An isoleucine in a loop of the target, an OmpA family protein from an unclassified Cupriavidus, sat at the heart of this site. The starting design, a 112-residue nanobody, gathered CDR2 and CDR3 side chains around it, while CDR2 also lay against neighbouring strands.

Target sequence: MGAGIALLCILAYFLYRQHNDNQALVREVEQLSARVLSEQASMDQRMARLLAPEIASGTTSLGKTGDRVFLLFSSDSGFAANSAVIKPQLARQLDQLGTVLDDTDGLVTVIGHADASLGAYNGEAVNLALSQARAMAVGRYLQEKGAAGGRITVLGRGSADPIADNGTETGRALNRRIEIVIDRSRRDAAPATSGGPPTRADTSHRR

Starting nanobody: EVQLVESGGGLVQAGGSLRLSCVASGINGNLDSIAWYRQPPGNERDWVATIRYGMTFYADSVKGRFTVSRDNAKNTLYLQMNSLEPEDTATYYCWDYDRKIWGQGTLVTVSS

All structures and binding effects here were computed, and none was measured. Numbering runs sequentially along each chain, not by an antibody scheme. Every substitution was made in the binder, on the best design so far, called the baseline.

## Round 1: p.Tyr53Val

Tyr53 in CDR2 rested against target Thr65 and Phe70 and shared a backbone hydrogen bond with Lys64. When evaluated, p.Tyr53Val hurt predicted binding. Valine kept those contacts, but the pose shifted. A short, branched side chain probably covered this strand surface less well than a ring.

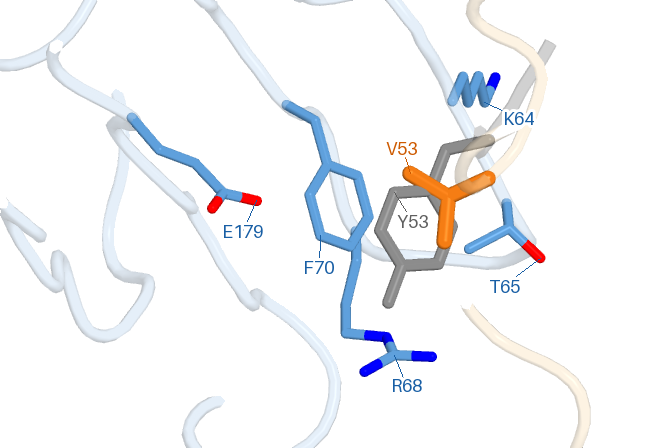
The p.Tyr53Val site, with the old side chain gray, the new one orange, and target residues including Lys64, Thr65 and Phe70 blue. Here and below, any dashes link polar atoms that lie close in one sampled model; only those that persist from model to model count as bonds in the text.

## Round 2: p.Arg52Tyr and p.Lys100Trp

Arg52 in CDR2 touched target Ile163 and formed a salt bridge with Glu179, close to the like charge of Arg177. Lys100 in CDR3 had no steady contact. There was reason to expect much weaker binding from the pair. The variant could not be placed confidently, so neither substitution could be singled out.

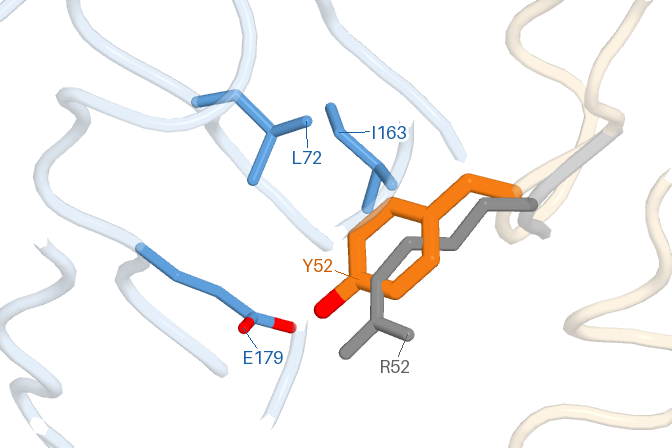
Target Leu72, Ile163 and Glu179 around p.Arg52Tyr, with the variant laid onto the earlier pose.

## Round 3: p.Phe57Asn and p.Tyr97Phe

Phe57 in CDR2 nestled among target Ser61, Leu72, Ile163 and Leu174. Tyr97 in CDR3 lay on target Pro162 and Ile163, hydrogen bonding to the latter's backbone. The predicted change in binding was a large decrease, and no reliable pose emerged. Putting polar asparagine into a mostly hydrophobic patch was a plausible cause, though it was not tested alone.

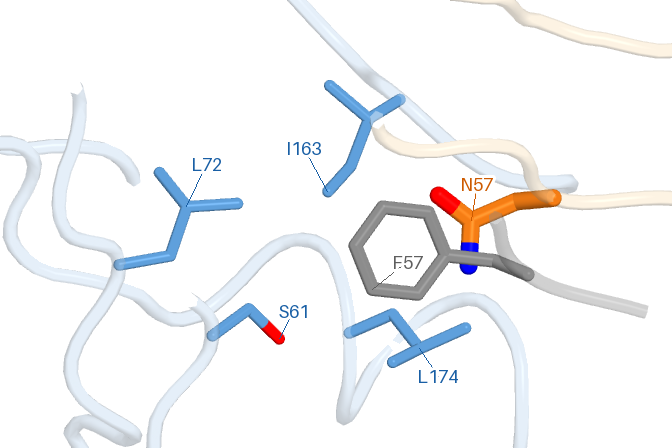
Target Ser61, Leu72, Ile163 and Leu174 around p.Phe57Asn.

## Round 4: p.Phe57Tyr

This substitution added only a hydroxyl to the ring in that same patch. Placed in the baseline, it shifted predicted binding sharply for the worse.

Tyr57 retained only target Ile163, and the nanobody moved. Binder Thr50 and Arg52 lost their packing against Ile163, and binder Tyr53 left target Thr65 and hydrogen bonded to Arg68. New contacts from binder Asp32 and Trp47 apparently did not compensate. The patch likely had little room or polar support for a hydroxyl.

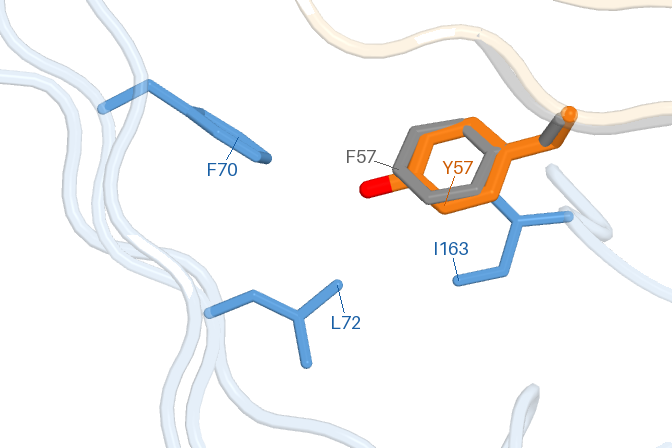
Target Phe70, Leu72 and Ile163 around p.Phe57Tyr, with the old binder laid onto the new pose.

## Round 5: p.Tyr97Leu and p.Lys100Val

Aliphatic residues replaced Tyr97, which lay on target Pro162 and Ile163, and Lys100, which lacked a steady partner. On evaluation, the pair hurt predicted binding badly. Leu97 touched only Ile163, without the hydrogen bond, and Val100 stayed unengaged. The cost could have come from leucine's shape or from valine altering CDR3.

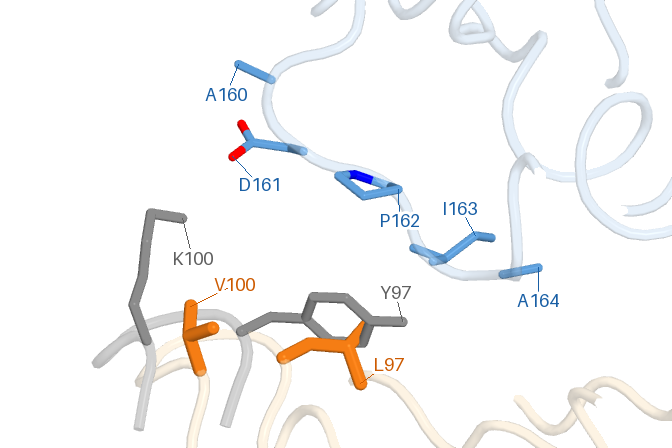
The p.Tyr97Leu and p.Lys100Val sites beside target Ala160 through Ala164.

## Round 6: p.Tyr97Ser

Serine removed the ring that reached target Pro162 and Ile163. Binding was expected to be about as strong as before, and the starting design remained the baseline. Ser97 made no lasting contact, which suggested that tyrosine contributed little on balance and that its lost hydrogen bond alone did not explain round 5.

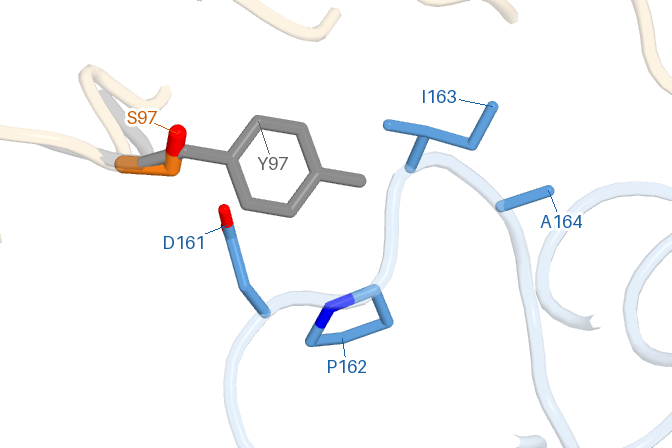
Target Asp161 through Ala164 beside p.Tyr97Ser.

## Round 7: p.Tyr53His

Histidine replaced the tyrosine lying against target Thr65 and Phe70. The computed change in binding was an increase, and this became the baseline. In a shifted pose, His53 kept both contacts and the backbone bond to target Lys64, and added a hydrogen bond to Thr65. It probably suited the spot by offering both a flat face and a well-placed polar atom.

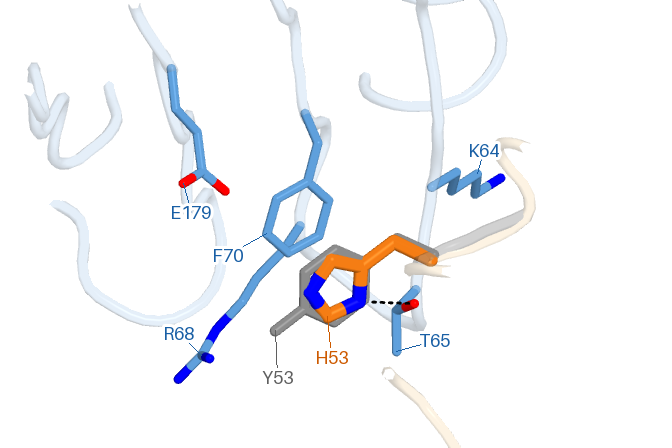
Target Lys64, Thr65, Arg68 and Phe70 around p.Tyr53His.

## Round 8: p.Tyr97Trp

Tyr97 now touched target Ile163 and hydrogen bonded to its backbone. Placed in the baseline, p.Tyr97Trp shifted predicted binding favorably and was carried forward.

Trp97 gave up the hydrogen bond but spread across target Pro162, Ile163 and Ala164. The pose shifted, with binder Arg52 leaving Ile163 and regaining its salt bridge to target Glu179. The broad indole likely covered this nonpolar stretch of loop better than tyrosine had.

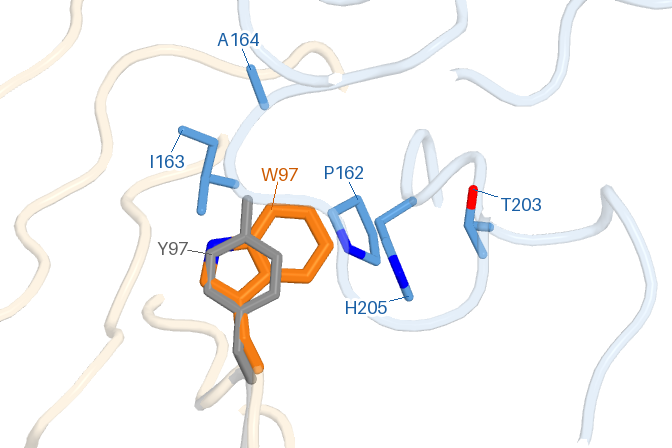
Target Pro162, Ile163 and Ala164 beside p.Tyr97Trp.

## Round 9: p.His53Tyr and p.Trp97Asn

His53 engaged target Lys64, Thr65 and Phe70, while Trp97 covered target Pro162 through Ala164. Evaluated together, their replacements hurt predicted binding. Tyr53 lost the Thr65 contacts, and Asn97 traded the loop packing for a hydrogen bond to target Asp161. Either loss could have contributed.

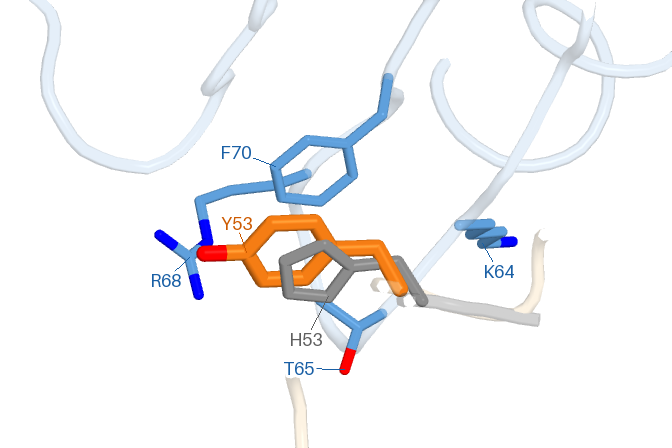
Target Lys64, Thr65, Arg68 and Phe70 around p.His53Tyr.

## Round 10: p.Thr50Ser

Thr50 in CDR2 leaned on target Ile163 and hydrogen bonded to its backbone. There was reason to expect little change in binding, and serine was not adopted. Ser50 kept the bond and lost the packing, while binder Arg52 returned to Ile163. Threonine's methyl group seemed dispensable.

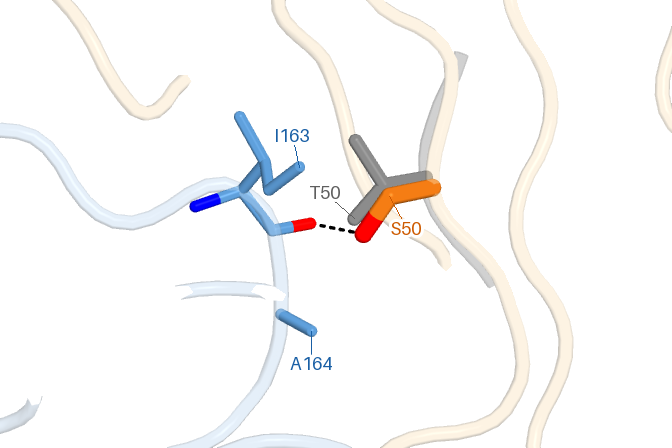
Target Ile163 and Ala164 beside p.Thr50Ser.

## Round 11: p.Gly29Ser and p.Arg99Lys

Neither Gly29 in CDR1 nor Arg99 in CDR3 consistently touched the target. The predicted change in binding was essentially none, so the baseline stood. The new residues also stayed clear of the target, probably explaining the indifference, although binder Arg52 again picked up target Ile163.

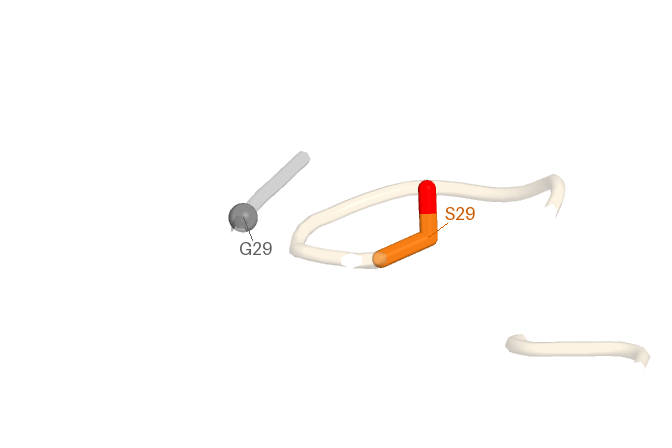
The p.Gly29Ser site, with the old binder laid onto the new pose and no target residue near enough to draw.

## Round 12: p.Thr50Asp

A carboxylate replaced the Thr50 side chain that held target Ile163. In the baseline, it shifted modelled binding strongly for the worse.

Asp50 bonded to the backbone of target Ala164 instead, and the pose moved. Binder Arg52 lost its salt bridge, and binder His53 and Trp97 lost packing on target Thr65 and Ile163, respectively. A charge was probably hard to accommodate so close to the loop.

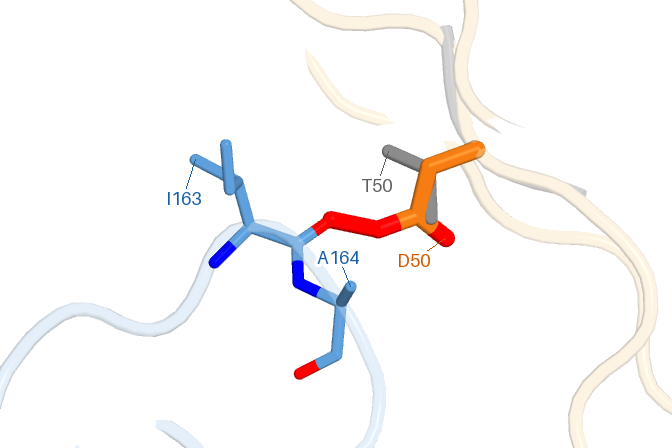
Target Ile163 and Ala164 beside p.Thr50Asp.

## Round 13: p.Thr50Gly

This time the side chain against target Ile163 was removed altogether. When evaluated, glycine hurt predicted binding greatly. Gly50 had no stable contact, although binder Arg52 moved onto Ile163. Since serine had been tolerated, the missing hydroxyl was the likely cause, perhaps along with extra backbone flexibility.

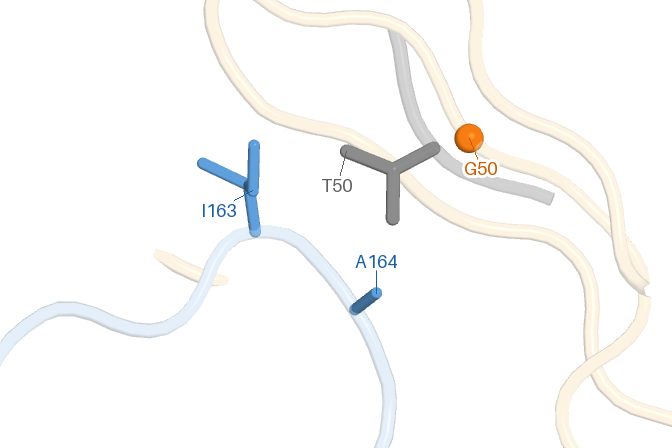
Target Ile163 and Ala164 beside p.Thr50Gly.

## Round 14: p.Thr50Ser and p.Arg99Lys

Two earlier substitutions were combined, at Thr50, which held target Ile163, and at the unengaged Arg99. There was reason to expect stronger binding, and both entered the baseline.

Ser50 kept the backbone bond, and Lys99 found no steady partner. Binder Arg52 gained packing on Ile163, and binder Arg70 hydrogen bonded to the backbone of target Lys64. That bond may have helped, but the contacts did not explain why this pairing did better than rounds 10 and 11.

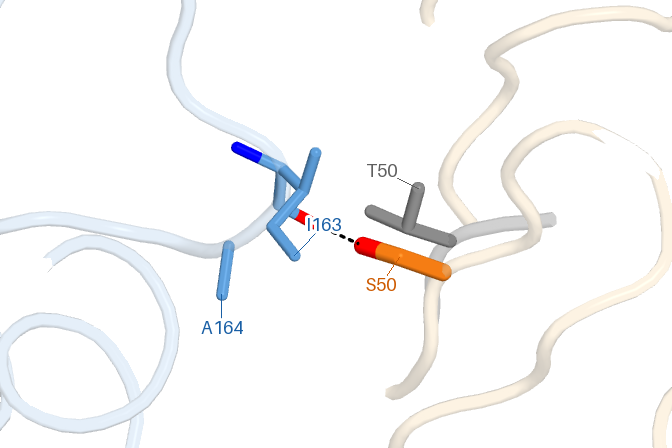
Target Ile163 and Ala164 beside p.Thr50Ser.

## Round 15: p.Ile34Val and p.Arg52Tyr

Ile34 in CDR1 had no regular contact, while Arg52 touched target Ile163 and paired with Glu179 near Arg177. The predicted change in binding was an increase, and both substitutions were kept.

Tyr52 fitted against target Phe70, Leu72, Ile163 and Glu179, hydrogen bonding to the last. Val34 stayed off the target. Binder Trp47 lost target Leu174, and binder Arg70 lost its new bond. Tyrosine plausibly added hydrophobic contact while easing repulsion from Arg177, though it was never tested alone. Its different fate in round 2 could have reflected the accompanying Trp100 or the earlier background.

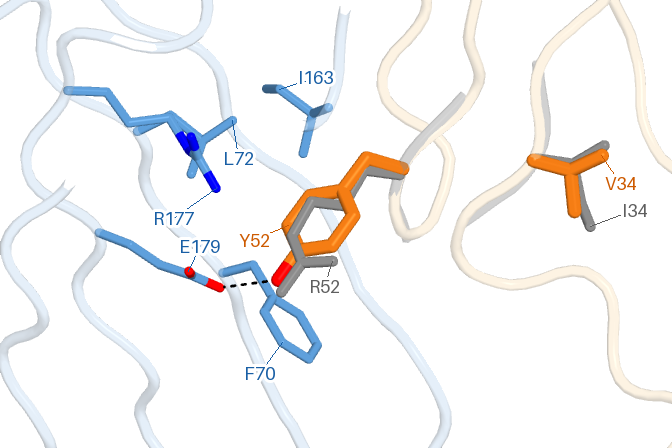
The p.Arg52Tyr and p.Ile34Val sites with target Phe70, Leu72, Ile163, Arg177 and Glu179.

## Round 16: p.Lys100Arg

Lys100 only grazed target Ala160. Placed in the baseline, arginine left predicted binding about where it was and was not retained. It hydrogen bonded to the Ala160 backbone, but such a peripheral bond probably gained little in competition with water.

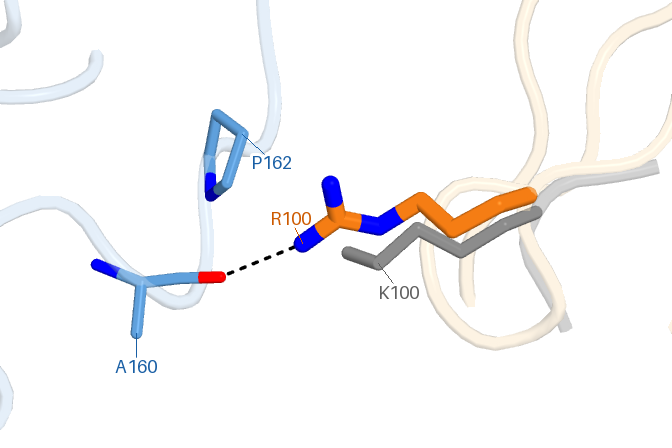
Target Ala160 and Pro162 beside p.Lys100Arg.

## Round 17: p.Tyr52Leu and p.Tyr58Leu

Tyr52 spanned target Phe70, Leu72, Ile163 and Glu179, whereas Tyr58 in CDR2 just brushed target Thr170. On evaluation, the pair hurt predicted binding severely. Leu52 reached only Leu72, and Leu58 had no steady contact. The losses at position 52 were the likelier cause, though a structural role for Tyr58 remained possible.

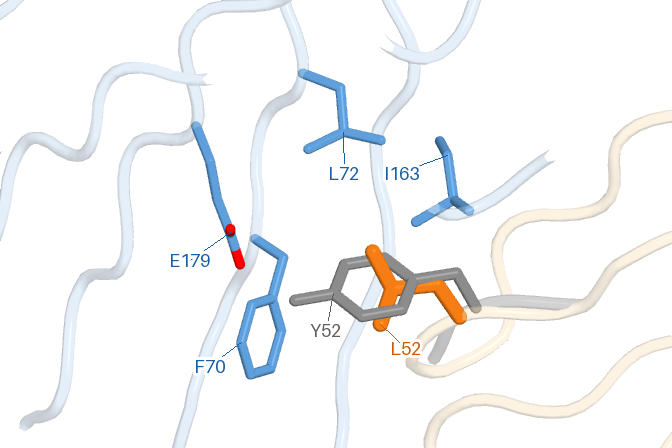
Target Phe70, Leu72, Ile163 and Glu179 around p.Tyr52Leu.

## The final design and the target's preferences

The best design came from round 15 and was predicted to bind far better than the start, with a confidently modelled interface. It carried p.Ile34Val, p.Thr50Ser, p.Arg52Tyr, p.Tyr53His, p.Tyr97Trp and p.Arg99Lys.

Final nanobody: EVQLVESGGGLVQAGGSLRLSCVASGINGNLDSVAWYRQPPGNERDWVASIYHGMTFYADSVKGRFTVSRDNAKNTLYLQMNSLEPEDTATYYCWDWDKKIWGQGTLVTVSS

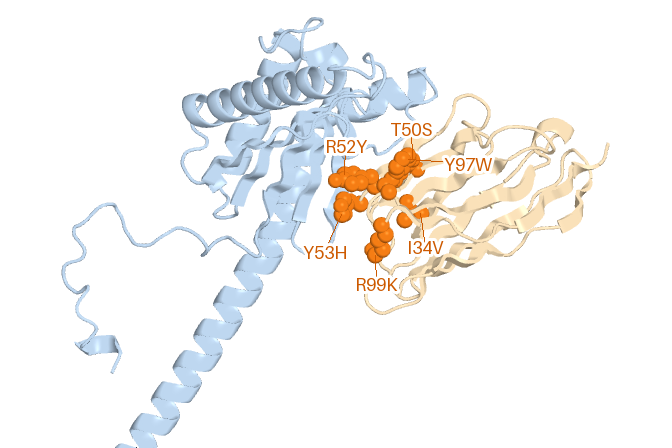
The final complex, with the target pale blue, the binder pale orange, and side chains that differ from the start as orange spheres.

The predictions favored surrounding target Ile163 with binder aromatics: Phe57 toward target Leu72 and Leu174, Tyr52 toward target Phe70 and Glu179, and Trp97 along target Pro162 through Ala164. They also favored a small hydroxyl residue at binder position 50 to hold the Ile163 backbone, and histidine at 53 to engage target Thr65. Binder Met55 covered target Ser61 through Gly63 and Leu72, while framework Tyr37, Trp47 and Asp60 met the target around Ala164, Asp165 and Thr170, though none of these binder residues was varied.

The predictions argued against added polarity at binder position 57, even a hydroxyl, against aspartate or glycine at 50, and against valine at 53. Leucine at 52 or 97 and hydrophobic residues at 100 also fared poorly, but only in paired substitutions, so those warnings were less certain.